The starting design is a 92-residue minibinder against a DUF1801 domain-containing protein from Aquimarina.

Target sequence: MNPVETYIFEQSENKQQILTFFHDLFVNQYGLTANIKWKIPTYYGKTWVTYLNPDKKKDGIHVCFVRGNELSEKHSILKAEGRKMVKSMYVDSLDKIPYEQFIDCIKEAITLDKTVKYKAPNSKK

Starting binder: SEAEEAAEAAREELGLEVAVVKSFSDDKTEELIRDIGRGEFEPQDAAEFIMAVMATGNKKHSKKVEEMMAGLSEERRRQIEAKMRERLAAMQ

The binder's first helix lies across target Trp48, Tyr51 and Val66, while side chains from three helices and their connecting loops surround target Trp38. Acidic binder residues pair with target Lys37 and Lys39 on either side. Nothing here is measured: all structures and outcomes are computed predictions. Each trial is compared with the baseline, the best design so far, and only improvements are carried forward.

## Trial 1

Q: Lys28Met with Ile50Val would impair predicted recognition of the target. True?

A: Not true; it stays about steady. In helix 2, Met28 rests against target Asn53, which lysine only grazes. Position 50 makes no lasting target contact with either side chain.

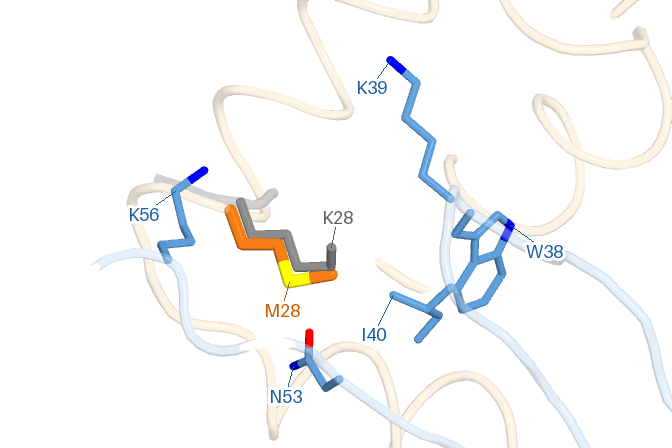
Lys28Met near target Trp38 and Asn53, with the old side chain gray, the new orange and target residues blue. Here and below, any dashes link polar atoms that lie close in one sampled model; the discussion ignores those that don't recur across predictions.

## Trial 2

Q: Would Asp45Glu make the binder better?

A: Probably, yes; the prediction improves. In helix 3, Asp45 hardly reaches target Trp38, whereas Glu45 packs against it and hydrogen-bonds to its backbone. The extra methylene plausibly supplies the reach. Glu45 joins the baseline.

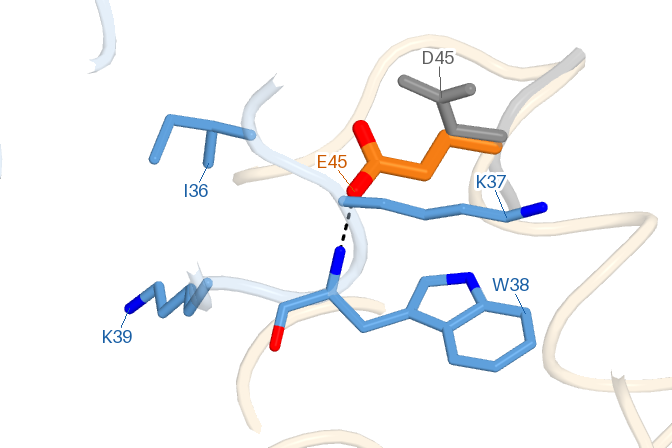
Asp45Glu beside target Lys37, Trp38 and Lys39.

## Trial 3

Q: Up, down or flat: how does Phe49Glu affect predicted binding?

A: Down, sharply. This helix 3 position still meets target Trp38, but a carboxylate is probably a poor substitute for an aromatic ring against the indole. Despite new contacts with that tryptophan elsewhere, binder Ser23 loses target Tyr51 and Val86, and binder Phe24 loses target Ile40.

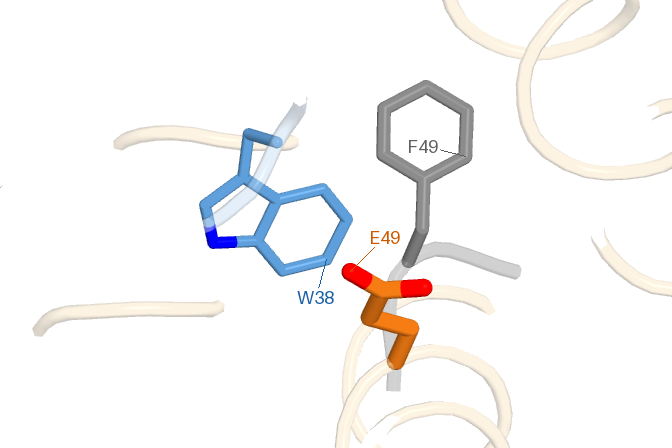
Phe49Glu beside target Trp38.

## Trial 4

Q: Arg11Gln would impair modelled recognition. True?

A: Not true; it holds steady. Both side chains merely brush target Ala120 from helix 1, so the charge here seems to matter little.

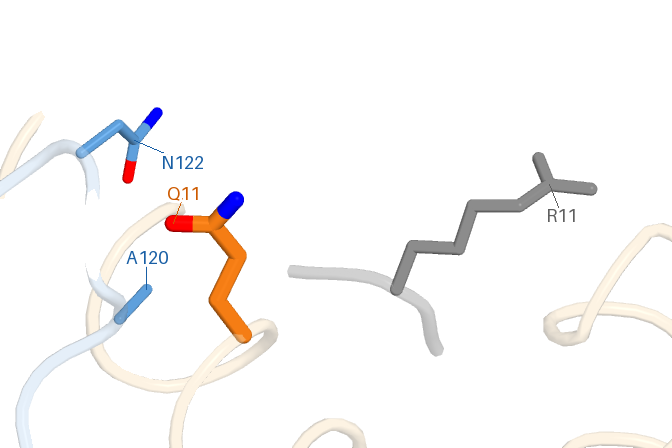
Arg11Gln near target Ala120 and Asn122, with the old binder laid onto the new pose.

## Trial 5

Q: Would Lys28Arg with Phe41Asn make the binder better?

A: Probably not; the prediction looks unchanged. Arg28 gains a hydrogen bond to target Asn53, while loop residue 41 gives up its packing against target Trp38 and Lys39. Gain and loss may cancel, or both may be small.

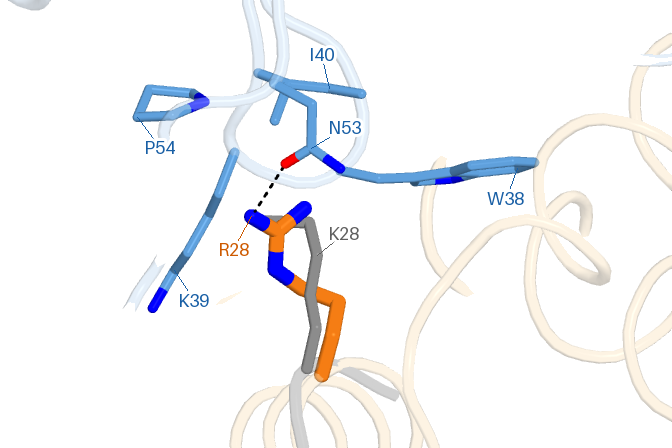
Lys28Arg near target Trp38, Lys39 and Asn53.

## Trial 6

Q: Up, down or flat: where does Phe24Trp with Lys28Gln send predicted binding?

A: Down. Loop residue 24 still contacts target Trp38 and Ile40, and Gln28 hydrogen-bonds to target Asn53, but binder Leu32 loses target Lys39. The larger ring may disturb nearby packing, though neither replacement can be blamed alone.

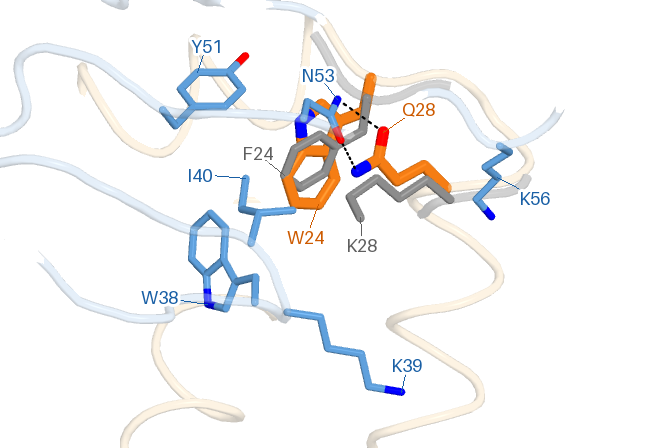
Phe24Trp and Lys28Gln near target Trp38, Ile40 and Asn53.

## Trial 7

Q: Leu16Pro with Asp27Ser would impair predicted recognition. True?

A: Not true; it stays about level. In helix 1, Leu16 touches target Thr47, Val66, Arg67 and Tyr118, and proline keeps only the tyrosine. Position 27 skims target Lys56 either way. Since proline also tends to strain helices, the contacts leave this tolerance unexplained.

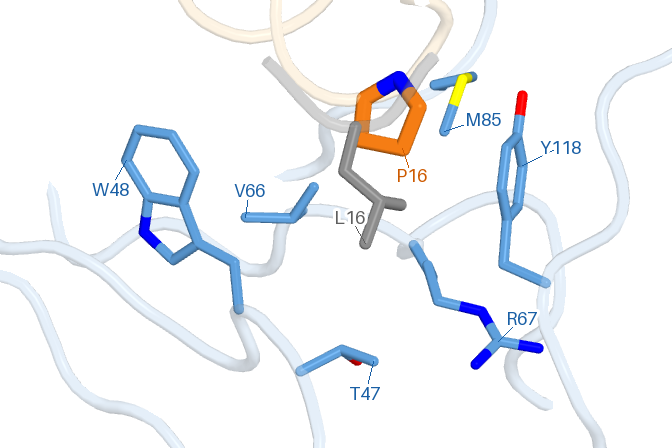
Leu16Pro near target Thr47, Val66, Arg67 and Tyr118.

## Trial 8

Q: Would Val20Ile with Glu48Arg improve the binder?

A: Probably not; the computed result is much the same. Ile20 keeps valine's hydrophobic partners, target Trp38, Trp48, Tyr51 and Val66. In helix 3, Arg48 trades a salt bridge with target Lys37 for a like-charge approach. New contacts from binder Glu12 to target Tyr118 and Lys119 might offset that.

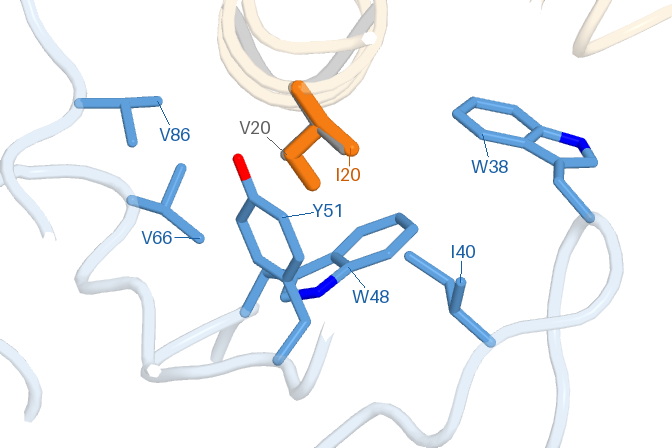
Val20Ile among target Trp38, Trp48, Tyr51 and Val66.

## Trial 9

Q: Up, down or flat: how does Glu17His with Glu45Ala affect modelled binding?

A: Up. In helix 1, His17 packs against target Lys37 where glutamate forms a salt bridge, and still touches target Trp38 and Trp48. Ala45 loses the hydrogen bond and most contact with target Trp38. Binder Glu12 gains target Lys117 and Tyr118, but the contacts offer no clear cause. Both replacements enter the baseline.

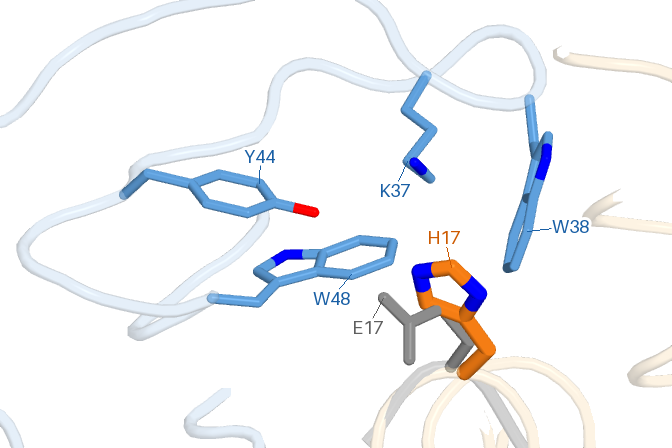
Glu17His near target Lys37, Trp38 and Trp48.

## Trial 10

Q: Ala19Gly with Phe24Trp would impair predicted recognition. True?

A: Not true; it remains about steady. Without alanine's methyl, Gly19 scarcely meets target Met85. Trp24 keeps the old ring's partners and hydrogen-bonds to target Tyr51, perhaps compensating as binder Ser23 loses its bond there. Tryptophan is thus tolerated in this setting, unlike the combination in trial 6.

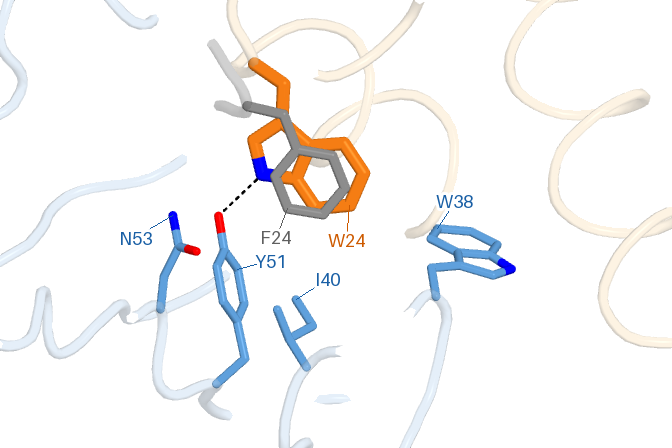
Phe24Trp near target Trp38, Ile40 and Tyr51.

## Trial 11

Q: Would His17Glu make the binder better?

A: Probably not; the prediction looks unchanged. Glutamate restores the salt bridge to target Lys37 and retains target Trp38 and Trp48. Either residue appears to serve, suggesting that histidine alone does not account for trial 9. His17 stays.

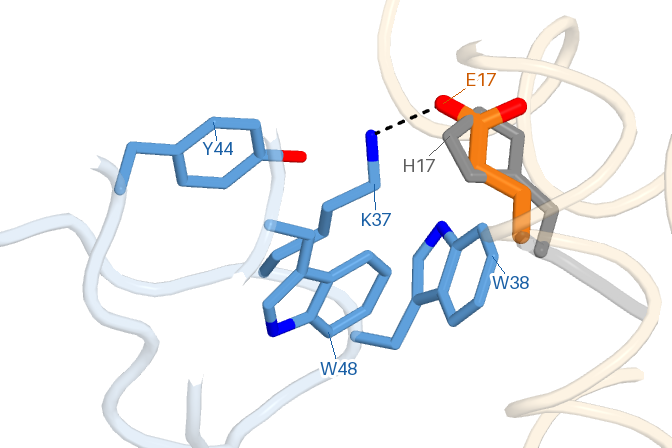
His17Glu near target Lys37, Trp38 and Trp48.

## Trial 12

Q: Up, down or flat: what does Arg11Gln with Ser23Ile do to predicted binding?

A: Down, by a wide margin. From helix 1, Ile23 contacts target Arg83 and Val86 but lacks serine's hydroxyl for bonding to target Tyr51. Gln11 remains peripheral and is neutral alone in trial 4, so Ile23 is the likelier cause, through its branched bulk, the lost bond or both.

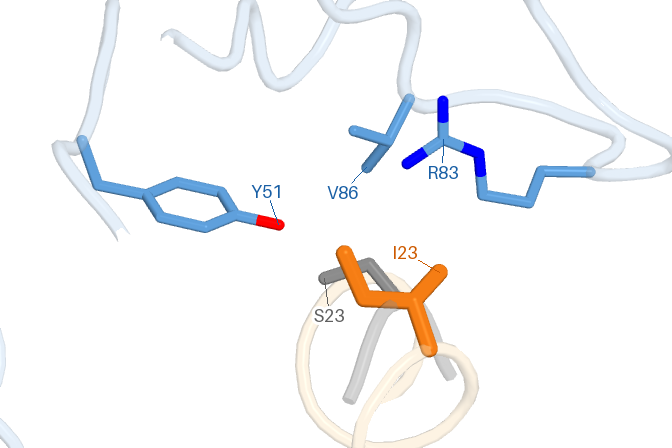
Ser23Ile near target Tyr51, Arg83 and Val86.

## Trial 13

Q: Glu48Asp would impair computed recognition. True?

A: Not true; it holds steady. The shorter acid still forms the salt bridge with target Lys37, so its reach appears sufficient.

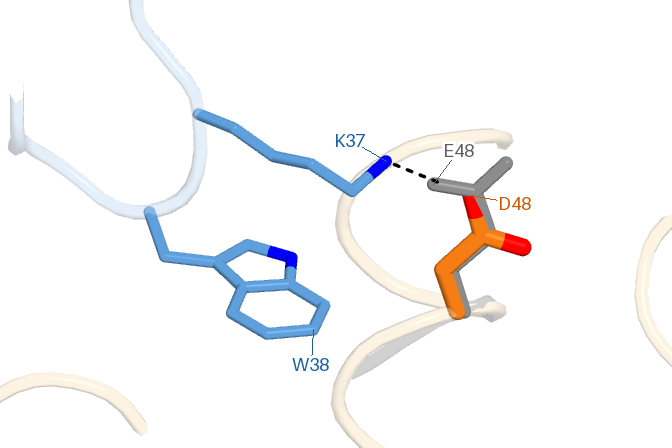
Glu48Asp beside target Lys37 and Trp38.

## Trial 14

Q: Would Glu12Val improve the binder?

A: Probably not; the prediction hardly moves. In helix 1, Val12 keeps contact with target Tyr118 and loses target Lys117. An acid seems unnecessary against this loop.

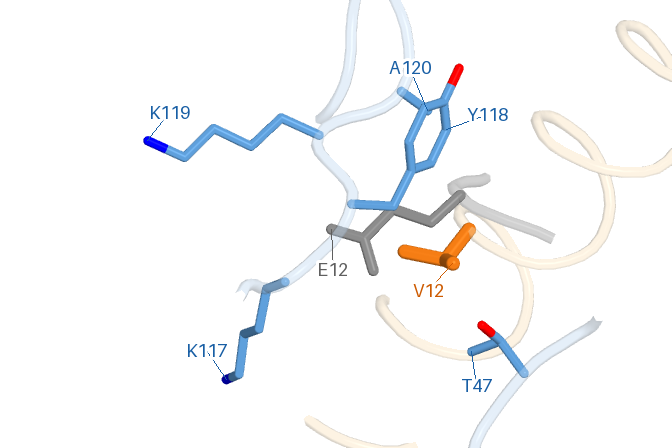
Glu12Val near target Lys117 and Tyr118.

## Trial 15

Q: Up, down or flat: how does Glu12Ala with Leu16Ala affect expected binding?

A: Flat. Ala12 lies against target Tyr118 and Lys119, while Ala16 exchanges leucine's broad packing for glancing contacts. As in trial 7, Leu16 seems less important than its contacts suggest.

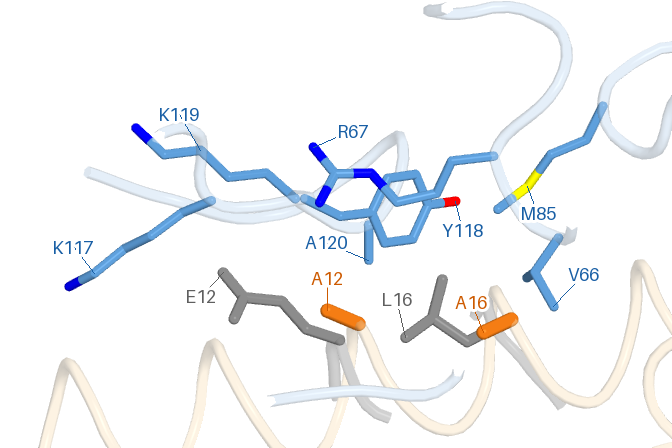
Leu16Ala and Glu12Ala near target Val66, Tyr118 and Lys119.

## Trial 16

Q: Glu8Asp with Gly15Glu would impair predicted recognition. True?

A: Not true; it stays about the same. In helix 1, position 8 switches its salt bridge from target Lys117 to target Lys125, and Glu15 adds packing against target Tyr118 and Ala120. Binder Arg38, however, nears the like-charged target Lys39, and some packing elsewhere is lost, possibly cancelling any benefit.

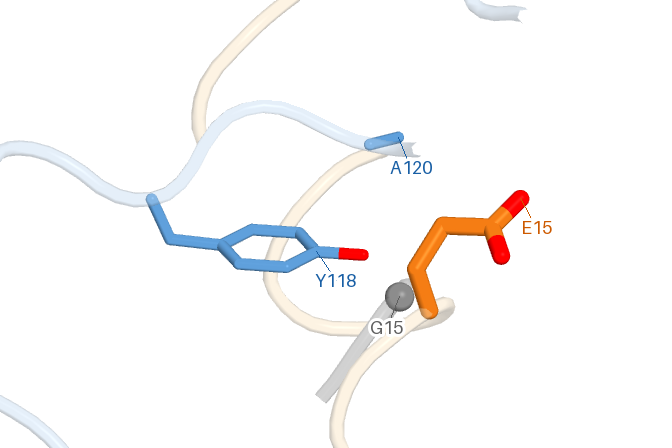
Gly15Glu beside target Tyr118 and Ala120.

## Trial 17

Q: Would Lys28Gln with Ala45Glu make the binder better?

A: Probably, yes; predicted binding improves. The Gln28 amide hydrogen-bonds to target Asn53, replacing lysine's faint contacts. Glu45 again packs against target Trp38, hydrogen-bonding to its backbone and also through its own backbone. These polar contacts plausibly help, but neither replacement earns sole credit: Gln28 is part of a worse pair in trial 6, and removing Glu45 is part of a better one in trial 9. Both are kept.

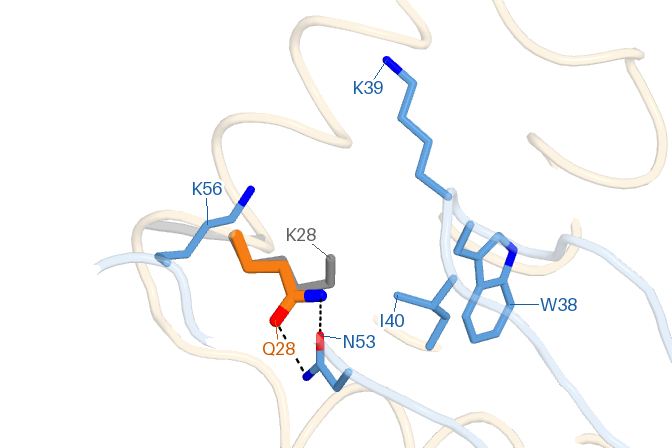
Lys28Gln near target Trp38, Lys39 and Asn53.

## The resulting design

The best design carries Glu17His, Lys28Gln and Asp45Glu. It is predicted to be far better than the start, and its interface is modelled with confidence.

Final binder: SEAEEAAEAAREELGLHVAVVKSFSDDQTEELIRDIGRGEFEPQEAAEFIMAVMATGNKKHSKKVEEMMAGLSEERRRQIEAKMRERLAAMQ

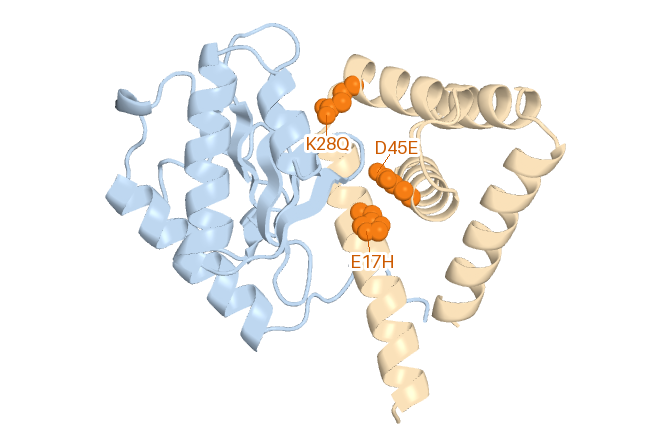
The final complex, with the target pale blue, the binder pale orange and side chains that differ from the start as orange spheres.

## What this target wants

The predictions favor a largely hydrophobic enclosure for target Trp38, built from binder Val20, Val21, Phe24, Leu32, Phe41 and Phe49, with the clearest evidence for Phe49. They also favor a small hydrogen-bonding residue, binder Ser23, facing target Tyr51.

Around that core, the favored design combines binder Gln28, bonded to target Asn53, with binder Glu45, which reaches the target Trp38 backbone better than aspartate does. Binder Asp35 and Glu40 pair with target Lys39. Target Lys37 accepts either acid at binder position 48, and histidine or glutamate at 17. Binder positions 8, 11, 12, 15 and 16 appear permissive.

The predictions argue most strongly against an acid at binder position 49 and, less directly, a bulky hydrophobic residue at 23. They also disfavor combining binder Trp24 with Gln28.